A binder for Auxin-induced protein 15A from cotton (Gossypium) faces a mixed chemical problem. The site exposes leucines, phenylalanines and an isoleucine among charged and polar groups, so greasy surface has to be covered without stranding the neighbors that prefer water. All structures and binding effects here are computed, not measured.

The target sequence: MSYDDEEGLPLDVPKGHFVVYVGENRSRYIVPISFLSRPEFQSLLHQAEEEFGFDHERGLTIPCEEVVFQSLTSMLR

The starting minibinder: PKEEIKRLKEALDETEKILKSQGYSEEDPEIEMIRGIKKSIEEAVEEGNISKLKNISFIGMFAIKIFMAEGNEELKEPYRNFAEGAEEILNQ

Structure prediction before any mutation:
């Protein structure tokens, strides 16, 4: 099994959404694409780039605490 | 306007074309996002606002990259082209 064809990524992500990983535990969240245009979310992207760089070898990891992420995203919805 | 700006816009056009060939439509959030980024680039250029251009170039790289993370390999070439132009813009 040198490659996984559909496990864990594209099949469970609805259209108009994408996956982020948050915090030390890299908890998986599915968020709407509309978040990319929101300044509050863009601030998290800058933190991610500053901490982890722009390399796509891993998924998008956001270094904020989960409770902070959950609070922010509930306000964006 | 630099050759980098032309490269960014062409990469976004190719991304949109590929997504539409995969069944996305004008009303889908993915298409709206790509077109919105292109419009924001054009506005930043028209305004001469380099900070806005840098910010939207940064966001544009993420906007295409998230499709590749979901396994959309057809977007590898437009992503590479966009990222090359964006990195030149971001690196002054």
């Amino acid at each position: 099994m040198s490659y996984d064809d559909e496990e864990g990524l594209p099949l469970d992500v609805p259209k108009g959404h994408f996956v982020v990983y948050v915090g030390e535990n890299r908890s998986r969240y599915i968020v709407p694409i509309s978040f990319l245009s929101r300044p509050e979310f863009q601030s998290l992207l800058h933190q991610a780039e500053e901490e982890f760089g722009f390399d796509h070898e891993r998924g998008l990891t956001i270094p904020c605490e989960e409770v902070v992420f959950q609070s922010l995203t509930s306000m964006l919805r | 306007p630099k050759e980098e700006i032309k490269r960014l816009k062409e990469a976004l056009d190719e991304t949109e074309k590929i997504l539409k060939s995969q069944g996305y439509s004008e009303e889908d959030p993915e298409i709206e996002m790509i077109r919105g980024i292109k419009k924001s680039i054009e506005e930043a250029v028209e305004e001469g606002n380099i900070s806005k251009l840098k910010n939207i170039s940064f966001i544009g790289m993420f906007a295409i990259k998230i499709f590749m993370a979901e396994g959309n390999e057809e977007l590898k070439e437009p992503y590479r082209n966009f990222a090359e132009g964006a990195e030149e813009i971001l690196n002054q």

The binder meets the target mainly through its second and third helices. Each candidate alters the working design, the best so far, and is compared with it.

We begin with F58M. Predicted verdict: a gain, and it enters the working design. On helix 3, methionine keeps the phenylalanine's contacts with target L45, H46 and F54 but leaves E49. Binder F62 picks up E49, and binder L90 reaches target F54. A flexible side chain may let its neighbors settle more closely.

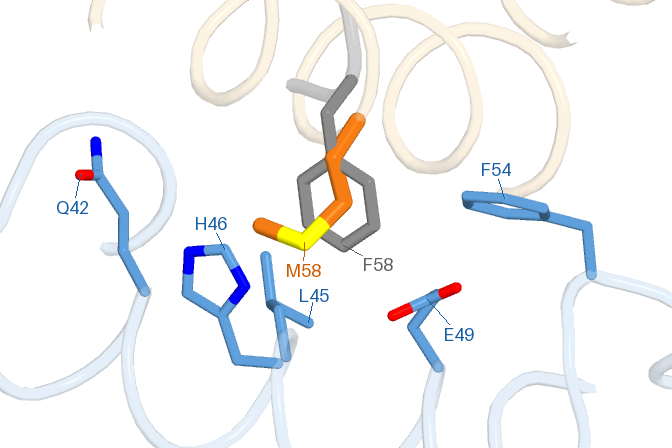
F58M beside target L45, H46, E49 and F54, with the old side chain gray, the new one orange and the target's residues blue. In every panel, a dashed line is a polar contact in that particular model; the description keeps to bonds found in a majority of the models.

Relative to the working design, N55Q seems to disfavor the complex. This helix 3 asparagine hydrogen-bonds to target Q42 and H46, whereas glutamine holds only Q42. The extra carbon probably puts the amide out of position to serve both.

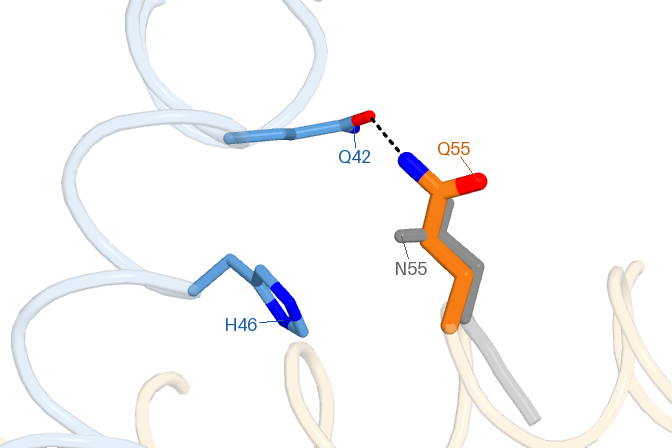
N55Q with target Q42 and H46.

Next is F67W, which diminishes predicted binding. Either ring rests against target I33 from helix 3, but with tryptophan, binder K65 loses touch with target H56. The added bulk finds no new partner and may nudge the helix.

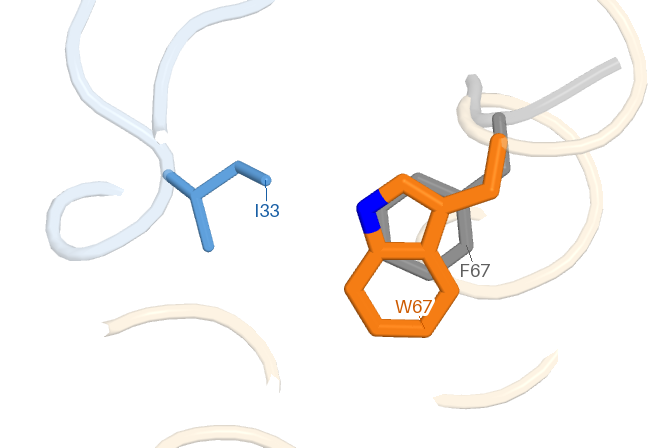
F67W with target I33.

Should the binder carry E30F, its affinity is expected to fall sharply. The helix 2 glutamate hydrogen-bonds to the backbone of target G16 and touches target I33. Phenylalanine touches both but cannot make that bond, and binder D28, P29 and F62 each lose a contact. The ring probably crowds this edge of the site.

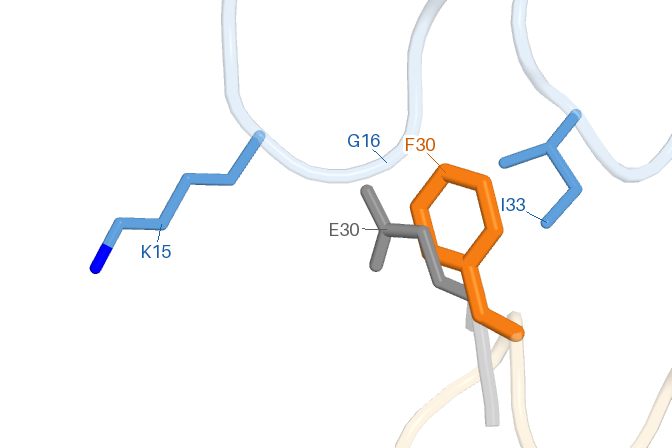
E30F with target K15, G16 and I33.

For P29A+E70N, the computed verdict is a gain, and both are carried forward. On helix 2, alanine trades the proline's contact with target G16 for target I33. On helix 3, a glutamate that only grazed target P10 and H17 becomes an asparagine hydrogen-bonded to the H17 backbone. Binder M33 also reaches target S37. This candidate alone cannot divide the credit.

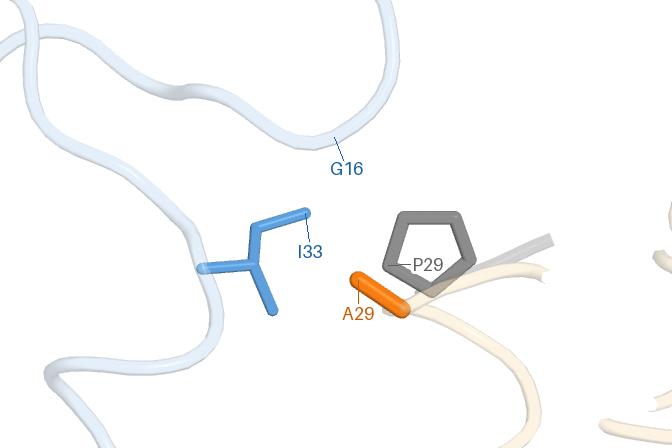
P29A with target G16 and I33.

A63K appears to work against complex formation. The helix 3 alanine hardly reaches target L36, while lysine lies against it. New contacts form elsewhere, but binder M33 loses target L36 and S37, and binder N55 loses its bond to target Q42. The long, charged side chain may displace better interactions.

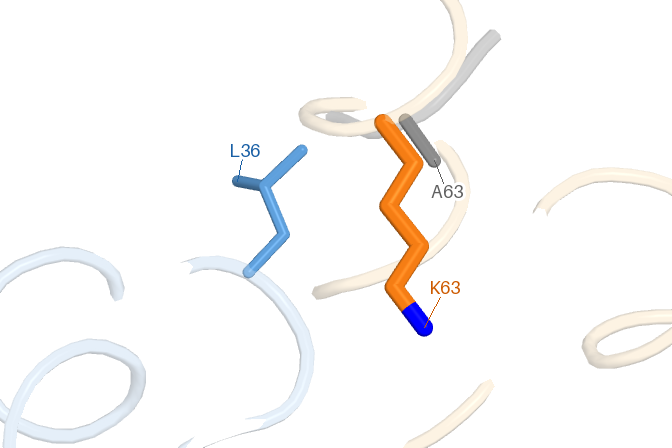
A63K with target L36.

Here we examine F67S+L90M, and modelled binding is greatly reduced. Serine gives up the ring's contact with target I33, and methionine on helix 4 gives up the leucine's contact with target F54. The binder shifts, gaining some contacts but breaking its D28 salt bridge to target K15 and its E30 bond to target G16. Either change, or both, could be responsible.

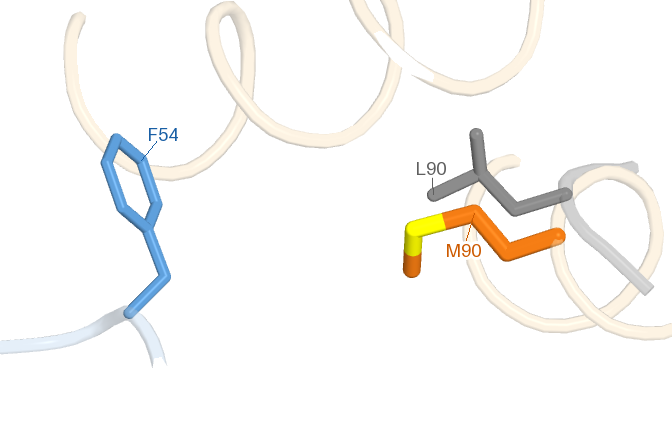
L90M with target F54.

With F62L, affinity is predicted to drop. From helix 3, the phenylalanine spans target L45, E49, F54 and L60, while leucine reaches only L45 and F54. It is suitably greasy but apparently too small for this patch.

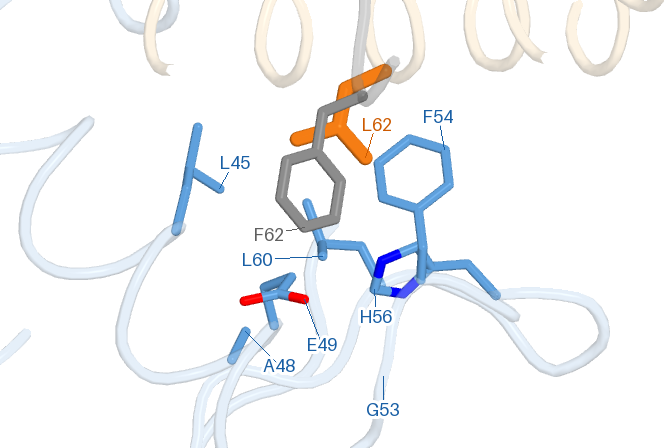
F62L among target L45, E49, F54 and L60.

On D28S+E30L, the predicted verdict is a large loss. The changes remove the loop aspartate that pairs with target K15 and the glutamate that bonds to the target G16 backbone. No reliable bound arrangement emerges, so new contacts cannot be read. This acidic pair may help orient the binder, though the two effects are not separated.

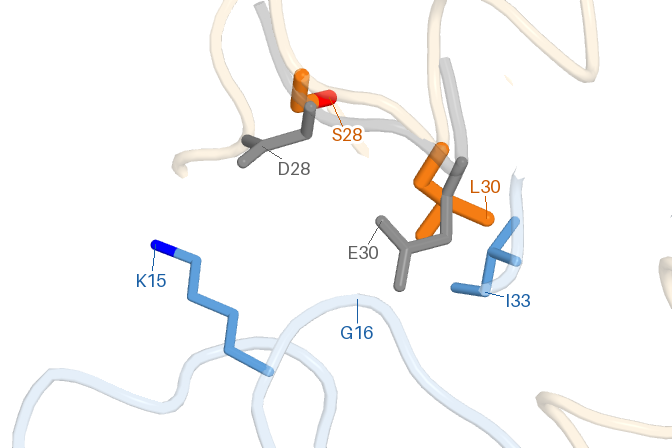
D28S+E30L with target K15, G16 and I33.

F67M seems to leave complex formation about as favorable as before, so phenylalanine stays. Methionine has no lasting contact with the target, and binder A29 also slips off target I33. The ring's contact with I33 looks dispensable here, although that does not show serine would be tolerated.

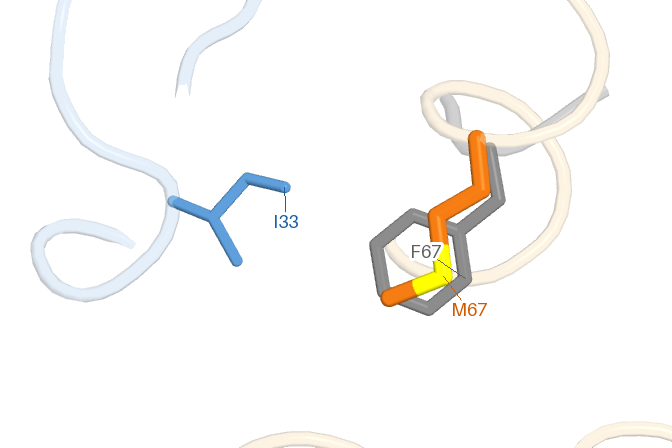
F67M with target I33.

Next comes M33I, which enhances predicted binding and joins the working design. On helix 2, the new isoleucine keeps target L36 and S37 but releases the target's own I33, while binder F67 gains target L36. A compact, branched side chain may fit better here. Binder Y24 leaves target K15 and binder E30 loses its backbone bond, so that bond is evidently not essential, and the contacts only partly explain the gain.

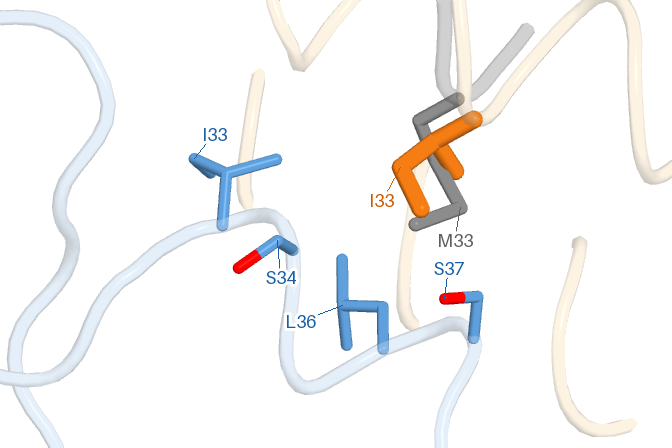
M33I with target I33, L36 and S37.

If the binder takes F62K, its computed affinity falls steeply. Lysine forms a salt bridge with target E49 but abandons the ring's packing against L45, F54 and L60. Binder M58 also loses target F54, and binder F67 loses target L36. One charge pair seems poor compensation for uncovering a hydrophobic patch.

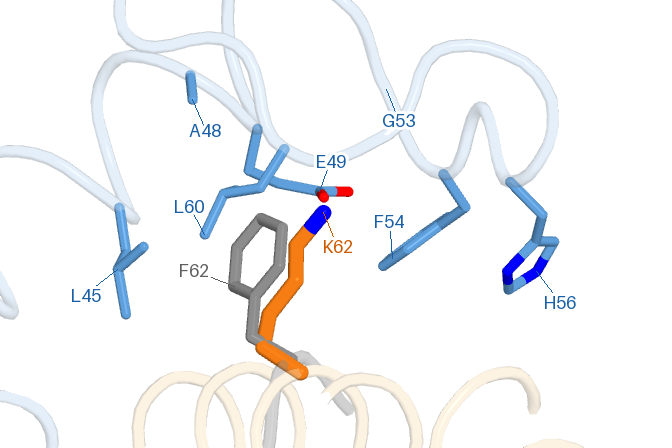
F62K among target L45, E49, F54 and L60.

A29P restores the original proline. Predicted verdict: neutral, and alanine remains. Both residues touch target I33. This suggests that E70N supplied the earlier paired gain, although the binder has since changed at position 33.

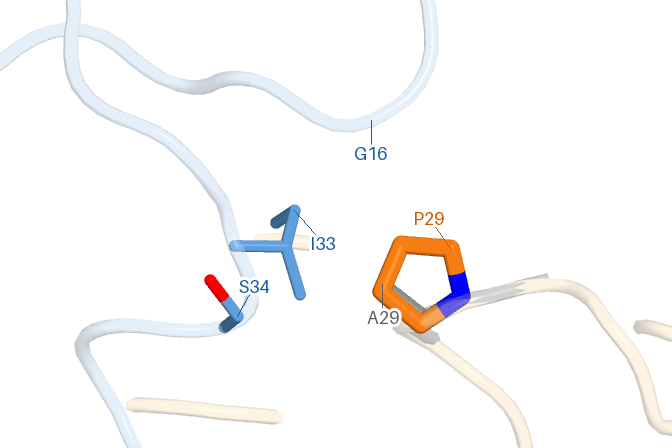
A29P with target G16, I33 and S34.

Compared with the working design, A29Y appears to make the complex less favorable. Tyrosine keeps target I33 and adds S34, so the contacts do not explain the loss. With alanine and proline both tolerated, the start of helix 2 may simply suit a small residue.

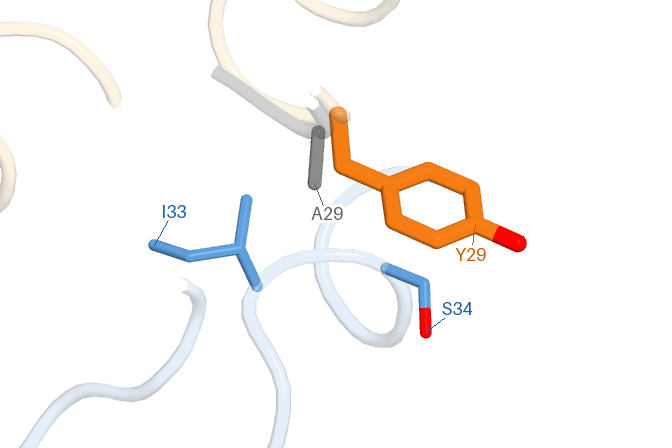
A29Y with target I33 and S34.

Now consider A29D+F62K, under which modelled binding is much weaker. Aspartate touches target S34 instead of target I33. Lysine again pairs with target E49 and this time reaches L60, but still misses L45 and F54. F62K alone was already a large loss, so we learn only that aspartate does not rescue it.

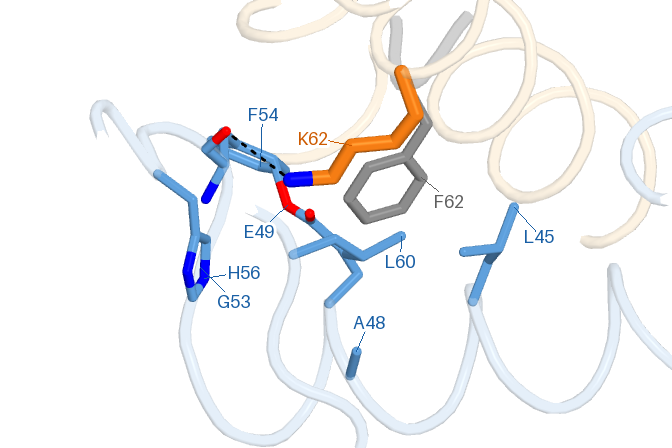
F62K, from A29D+F62K, among target L45, E49, F54 and L60.

Give the binder N55G, and its affinity is expected to decline. Glycine loses the hydrogen bonds to both target Q42 and H46, and may also loosen helix 3. Together with the glutamine result, this points to a need for an amide of just the right reach.

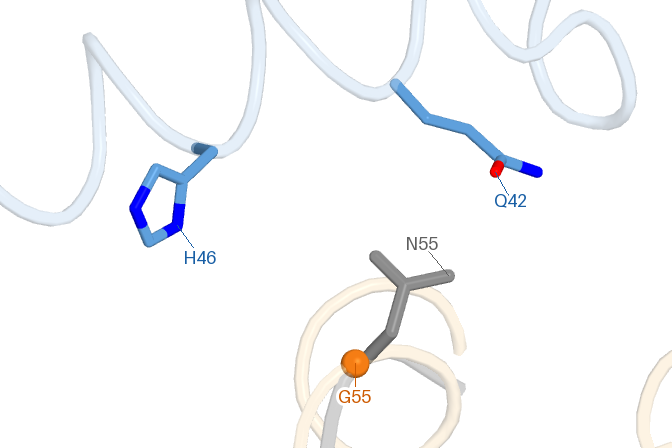
N55G with target Q42 and H46.

For M58Q, the computed verdict is a large loss. In the working design, methionine now touches target L45, H46, E49 and F54. Glutamine hydrogen-bonds to H46 and E49 and keeps F54, but leaves L45. Binder N55 loses its own bond to target H46, and binder F67 leaves target L36. The amide probably competes with N55 and pays for shedding water beside greasy residues.

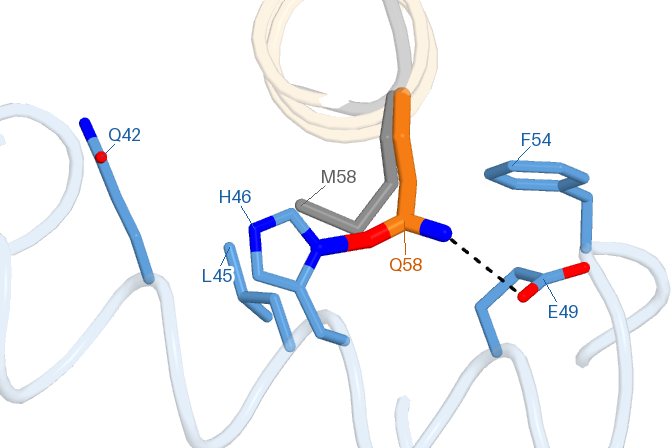
M58Q with target L45, H46, E49 and F54.

The best design overall carries P29A+M33I+F58M+E70N. It is predicted to bind far better than the start, with a confidently modelled interface.

Its sequence: PKEEIKRLKEALDETEKILKSQGYSEEDAEIEIIRGIKKSIEEAVEEGNISKLKNISMIGMFAIKIFMANGNEELKEPYRNFAEGAEEILNQ

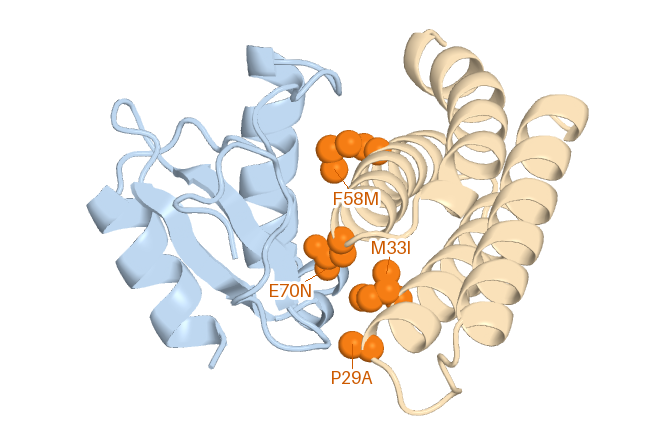
The final complex, with the target pale blue, the binder pale orange and the side chains that differ from the start as orange spheres.

The predictions favor a hydrophobic center on the binder's third helix: phenylalanine at 62 across target L45, F54 and L60, with a flexible, nonpolar methionine at 58. Binder M61 and L90 also cover target F54, and binder I66 meets target F18 and L36, though none was tested alone. At binder position 33, isoleucine is preferred to methionine against target L36 and S37.

Around that center, the models favor asparagine at binder 55 for target Q42 and H46, and probably at 70 for the target H17 backbone. They also support keeping binder D28, paired with target K15, and its neighbor E30. Binder position 29 accepts alanine or proline, and 67 accepts phenylalanine or methionine.

The predictions argue against extra bulk at binder positions 29, 30, 63 and 67, and against shrinking 62. They especially disfavor trading hydrophobic packing at 58 or 62 for a polar interaction, even when the new hydrogen bond or salt bridge does form.